The surface that this binder covered on the ferric uptake regulation protein of Campylobacter was mostly helical, rich in phenylalanine and leucine, and bordered by charged side chains and loops. The binder was a helical miniprotein of 63 residues.

Target sequence: MHTFDKFYMKFLELLRDYGYKNSAAKEQILKILFSSDEHLGASEIQTKIKSEFRRNVSLTAIYQFLNFLQDFGLVLSFEENGINKFELNLKSHHDHLVCTKCGATENFFDKDIEEKQEQICRNSGFKLEGHAMILYGICLKCQNK

Starting binder sequence: MSFDEELTEEEKKEIAEFLSFMLYDSEEETKSENGKKLKEKLKKAIAKNRDLFIYAIEEFVKR

At the outset, the binder's first helix lay across target F7, F11, F68 and F72, its third helix met D71 and F72, and its fourth reached F4, Y8, L30 and F34. All structures and effects on binding described here were computational predictions, not measurements. Each step mutated the running best, initially the starting design.

## Step 1: L23P+I57L

The pair L23P+I57L was modeled, and it appeared to impair binding severely. In the starting binder, L23 had touched target F11 from the first helix, while I57 had rested on target L30 and F34 from the fourth. The variant could not be placed reliably. Proline lacks a backbone NH and may have distorted the first helix, but the two mutations were not tested separately.

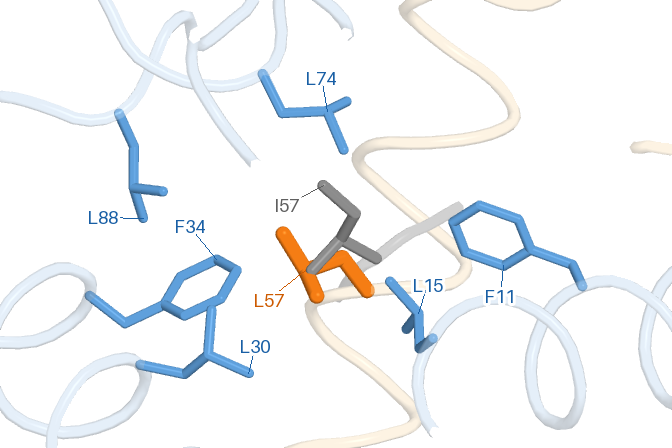
I57L near target L30, F34 and L74, with the old side chain gray, the new one orange and target residues blue. Here and below, any dashes link polar atoms that lie close in one sampled model; the text goes by what most predictions agree on, which may be fewer bonds.

## Step 2: D25E

Following D25E, the target was predicted to be bound about as well as by the running best. In a binder loop, D25 had grazed target K21, S23 and K26, and the longer glutamate only brushed K26. The pose shifted, giving binder K12 a salt bridge to target D5 but drawing binder I15 and L19 off target F7. These changes may have offset each other, and the mutation was not kept.

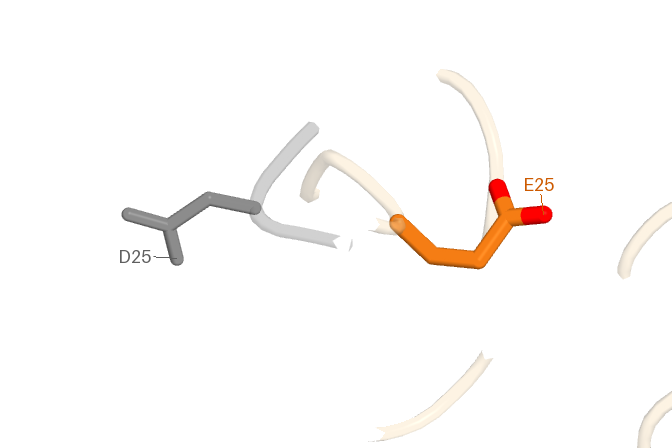
D25E, with the old binder laid onto the new pose and no target residue close enough to draw.

## Step 3: A16I+L42I

With A16I+L42I installed, the design was predicted to be an inferior binder. Binder A16 had lightly touched target F7, F11 and L14, whereas isoleucine found no steady partner. In the third helix, I42 met target F72 more fully than leucine had, but elsewhere binder E59 left target F4 and binder F60 left target E27. Isoleucine branches close to the backbone, which may have suited one of these helical sites poorly.

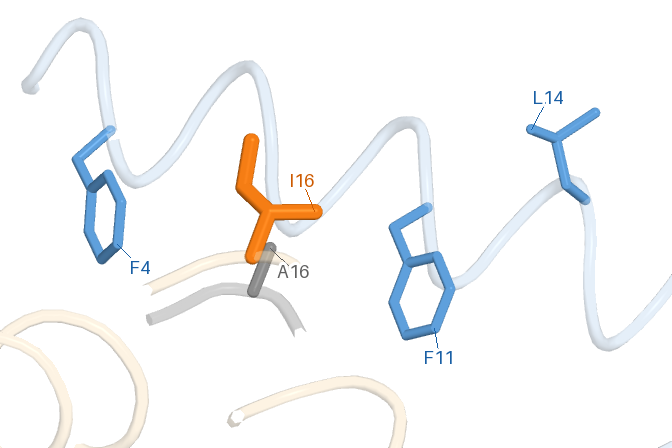
A16I beside target F4, F11 and L14.

## Step 4: R50Y+V61E

When R50Y+V61E was modeled, it appeared to weaken binding greatly, and no dependable pose emerged. Both sites lay in the binder's fourth helix. R50 had hydrogen-bonded to the backbone of target N89, and V61 had nestled against target L30, K31 and F34. Losing that bond, or pressing a carboxylate against a largely nonpolar patch, could each have been responsible.

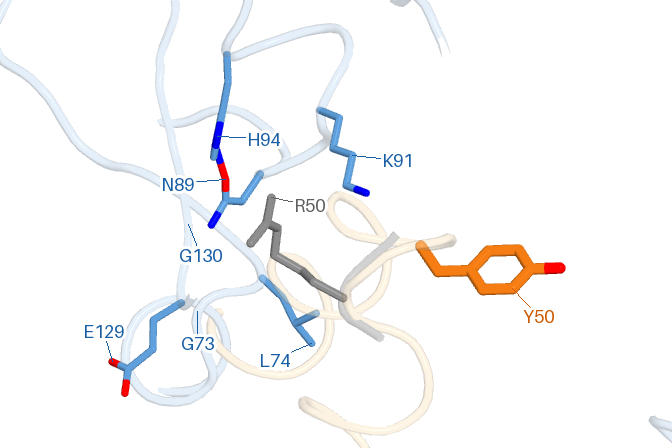
R50Y laid onto the earlier design's pose, near target L74, N89 and K91.

## Step 5: K62N

Following K62N, the target was expected to be bound better than by the running best, and the mutation was carried forward. Neither lysine nor asparagine made steady contact with the target from the end of the binder's fourth helix. Elsewhere, binder I15 and L19 lost touch with target F7, so the contacts did not explain the gain.

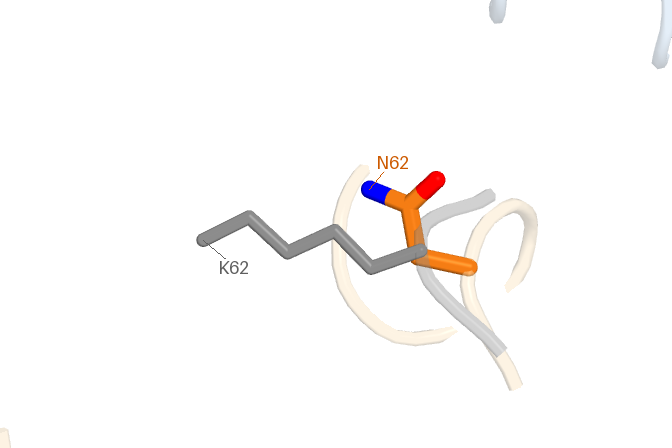
K62N, with no target residue close enough to draw.

## Step 6: I46V+E59R

With I46V+E59R installed, the design was computed to be a superior binder and became the running best. In the third helix, the smaller V46 preserved the contacts with target F72 and L74, and nearby binder L42 now reached F72 too. Binder E59 had only skimmed target Y8, whereas arginine lay against target F4 and formed a salt bridge with target D5. Reversing the charge near an aspartate was a plausible source of the gain, although neither mutation was tested alone.

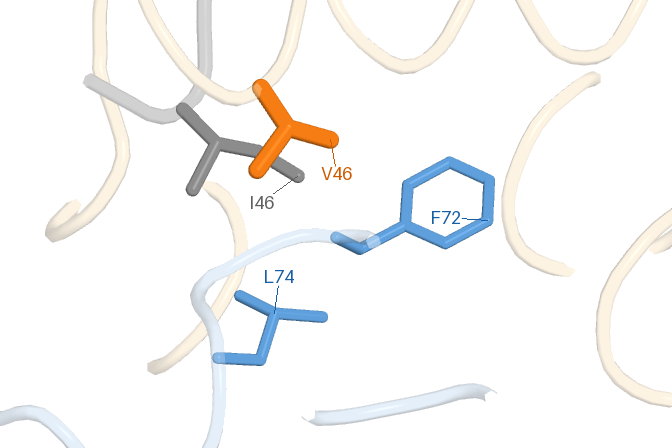
I46V beside target F72 and L74.

## Step 7: A16M+S20I

The next pair modeled was A16M+S20I, which appeared to enhance binding and was carried forward. Both sites lay in the binder's first helix. Methionine touched target F7 and F11, as alanine by then had done. Serine had met only target F11, but isoleucine spanned F11, L15 and Y20, and binder Y24 gained contacts with target L15 and K21. Together, the larger nonpolar side chains probably covered this hydrophobic patch more completely.

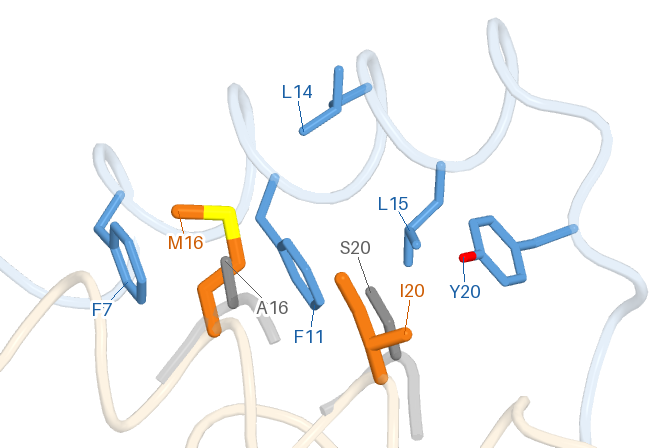
S20I and A16M among target F7, F11, L14, L15 and Y20.

## Step 8: K12M+V61I

Following K12M+V61I, predicted binding was about equal to that of the running best, which stayed in place. Methionine at binder position 12 leaned on target F7 just as lysine had. Binder I61 retained target L30, K31 and F34 but gave up E27. The patch seemed to accommodate an extra carbon without any evident benefit.

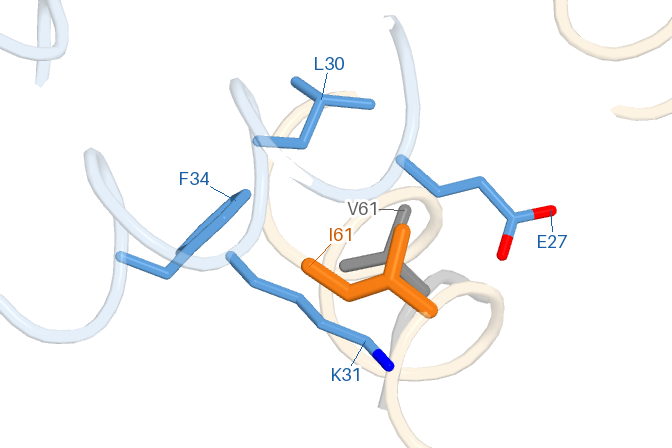
V61I beside target E27, L30, K31 and F34.

## Step 9: K12Y+V61T

With K12Y+V61T installed, the design was expected to be a poorer binder. Binder Y12 kept target F7, added H2, T3 and F4, and hydrogen-bonded to the backbone of F4. Binder T61, however, lost target E27 and F34, and binder Y24 left target L15 and K21. Threonine replaces one of valine's methyl groups with a hydroxyl, which may have suited the nonpolar patch badly, though the tyrosine could also have been costly.

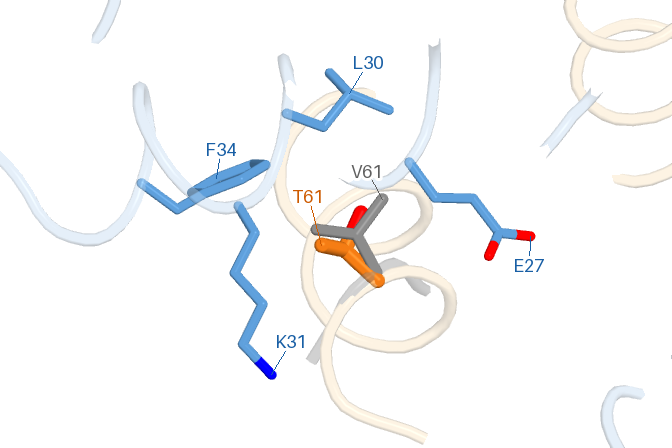
V61T beside target E27, L30, K31 and F34.

## Step 10: F60Y+V61I

As modeled, F60Y+V61I appeared to leave binding essentially unaffected, and it was not retained. Binder F60 had sat among target Y8, F11 and L12. Tyrosine kept only L12 of these but formed a hydrogen bond to target E27, while binder I61 again held target L30, K31 and F34. The new polar interaction may have compensated for the lost aromatic contacts.

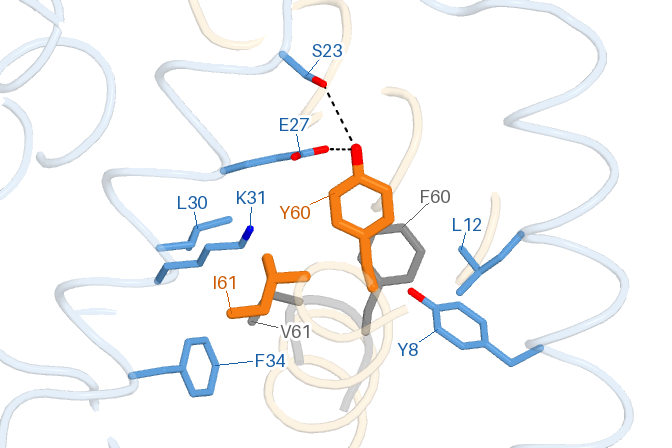
F60Y and V61I near target Y8, L12, E27, L30 and F34.

## Step 11: D4F+I57A

Following D4F+I57A, the target was predicted to be bound worse than by the running best. The binder's loop residue D4 had had no steady partner, and its replacement reached target F4. Alanine at binder position 57 still touched target F34 but fell short of L30. A gap in the hydrophobic interface may have outweighed the new loop contact, although the two effects could not be separated.

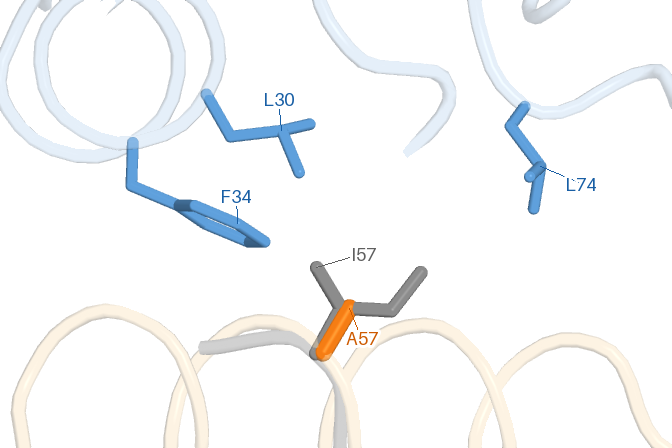
I57A near target L30, F34 and L74.

## Step 12: L42A+A56G

With L42A+A56G installed, the design was predicted to be a far inferior binder. Binder A42 still met target F72, and binder G56 kept the backbone hydrogen bond to target Y8 but lost contact with F4. These local changes were modest for so large a drop. Glycine tends to destabilize helices and trimming leucine removes nonpolar bulk, so the binder's own fold may have suffered.

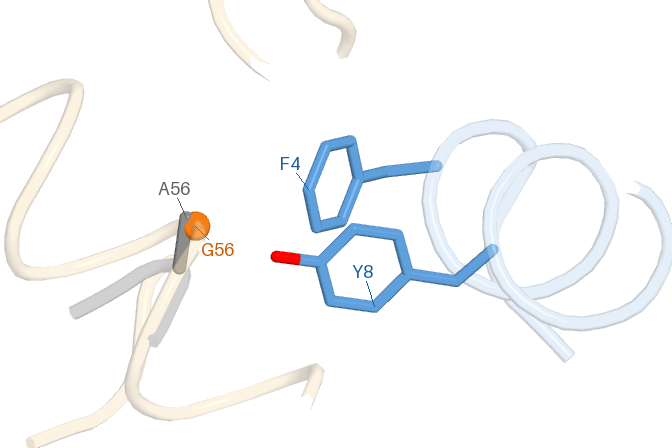
A56G beside target F4 and Y8.

## Step 13: E40A

The single mutation E40A was modeled, and it appeared to leave binding about the same. Neither side chain steadily engaged the target from this site in the binder's third helix, which probably explained why the charge was dispensable. The running best kept its glutamate.

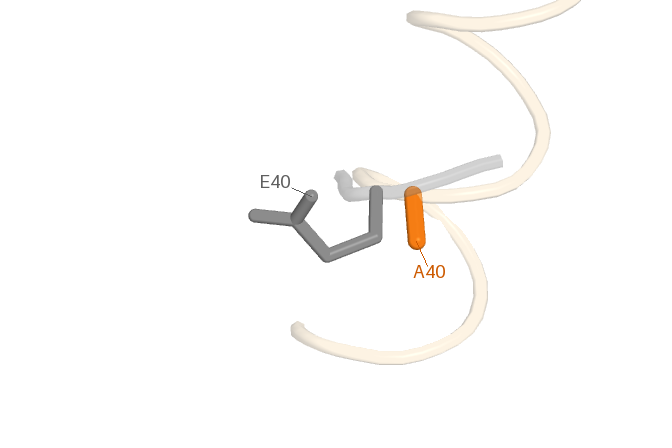
E40A, with no target residue near enough to be shown.

## Step 14: I57Y

Following I57Y, the target was expected to be bound far worse than by the running best. Binder I57 had fitted against target L30 and F34, and with tyrosine no trustworthy arrangement of the complex was found. Here the loss belonged to one mutation. The site probably had no room for a large ring tipped with a polar hydroxyl.

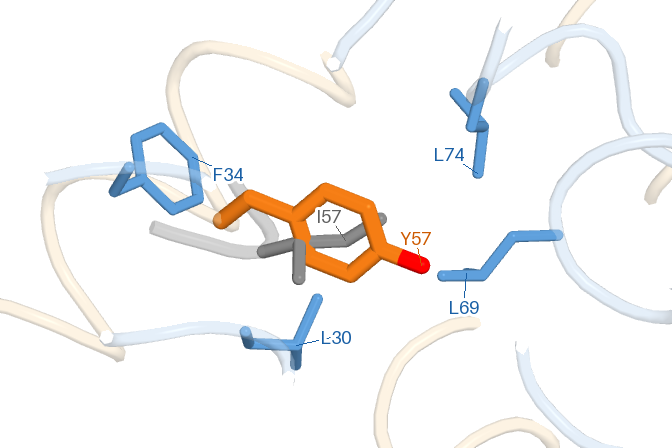
I57Y among target L30, F34, L69 and L74.

## Step 15: K43R+F60T

With K43R+F60T installed, the design was computed to be a weaker binder. Binder K43 had formed a salt bridge with target D71; arginine instead hydrogen-bonded to that residue's backbone, while staying against target F72. The small, polar T60 kept target Y8 but no longer reached F11 or L12. Either the lost ion pair or the missing ring could have accounted for the decline.

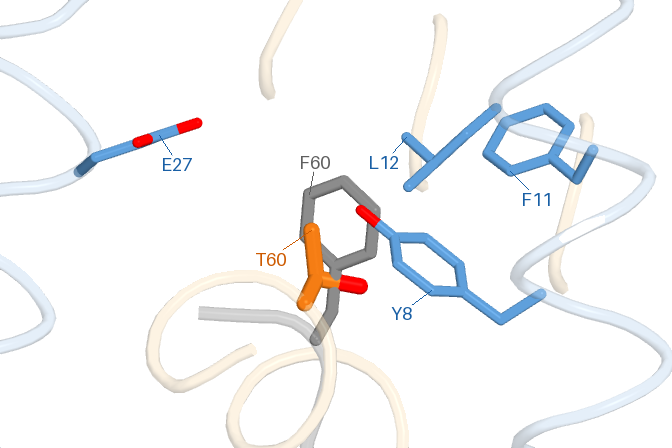
F60T near target Y8, F11, L12 and E27.

## Step 16: F60Y

Modeled on its own, F60Y appeared to make little difference to binding and was not adopted. As in step 10, binder Y60 touched target L12 and E27 and gave up Y8 and F11, this time without the hydrogen bond to E27. That bond thus seemed unnecessary for matching phenylalanine, and the contrast with threonine suggested that a large ring mattered more.

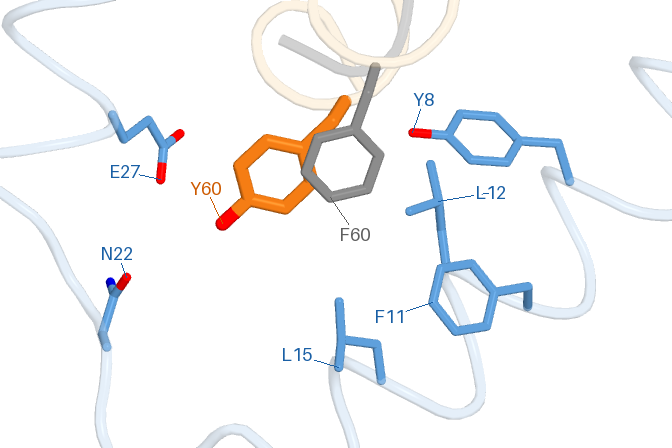
F60Y among target Y8, F11, L12, L15 and E27.

## Step 17: M16A+I20G

Following M16A+I20G, predicted binding fell below that of the running best. Back at alanine, binder position 16 kept target F11 but lost F7. Glycine at binder position 20 only grazed target F11 and L15 and no longer met Y20. The result mirrored step 7 and supported the inference that this pair of sites benefited from nonpolar bulk, though glycine may also have loosened the helix.

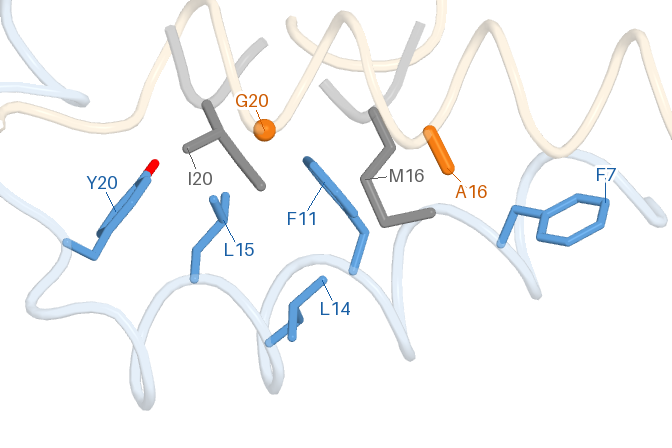
M16A and I20G near target F7, F11, L14, L15 and Y20.

## Step 18: M16I+I57K

With M16I+I57K installed, the design was predicted to be a much poorer binder, and its position on the target was uncertain. Binder M16 had covered target F7 and F11, and binder I57 had covered target L30 and F34. Burying a lysine charge against the latter pair would probably have been costly. Isoleucine at position 16 had also featured in the decline at step 3, however, so it may have contributed.

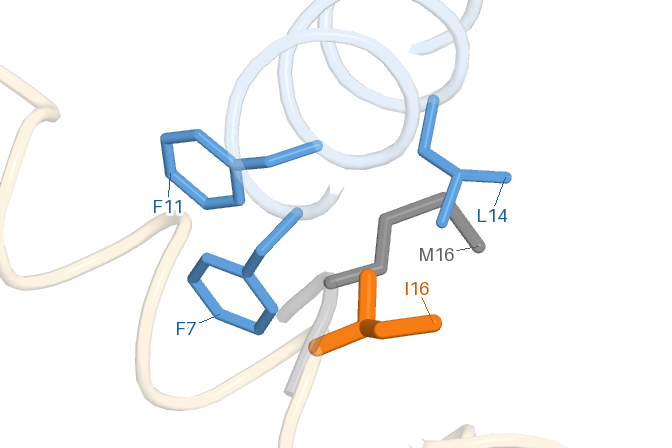
M16I beside target F7, F11 and L14.

## What the target favored

The best design overall was the one reached in step 7. It carried A16M+S20I+I46V+E59R+K62N and was predicted to bind far better than the start, with a confidently modeled interface.

Final binder sequence: MSFDEELTEEEKKEIMEFLIFMLYDSEEETKSENGKKLKEKLKKAVAKNRDLFIYAIERFVNR

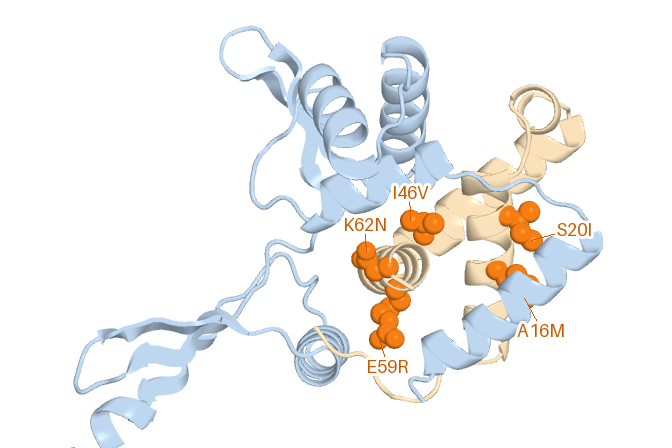
The whole final complex, with the target pale blue, the binder pale orange and the side chains that differ from the start as orange spheres.

The predictions favored broad hydrophobic coverage. On the binder's first helix, M16 and I20 together supplied nonpolar bulk over target F7, F11, L15 and Y20. Binder F18, F21 and M22, which were never varied, covered the region around target F68 and F72, joined at F72 by L42 and V46 from the third helix. On the fourth helix, the favored choices were isoleucine at 57 against target L30 and F34, phenylalanine or tyrosine at 60 beside target L12, and valine or isoleucine at 61 against target L30, K31 and F34.

Around this core, the best model paired positive side chains with the target's acids: binder K39 and K43 with target D71, binder R59 with target D5, and binder R63 with target E27. Binder R50 bonded to the backbone of target N89. Asparagine was preferred to lysine at binder position 62, for no visible reason.

The clearest thing to avoid was tyrosine at binder position 57. With less certainty, because the mutations came in pairs, the predictions also disfavored a small or charged residue at 57, a polar or charged one at 61, threonine at 60, isoleucine at 16, and proline or glycine in the helices that faced the target.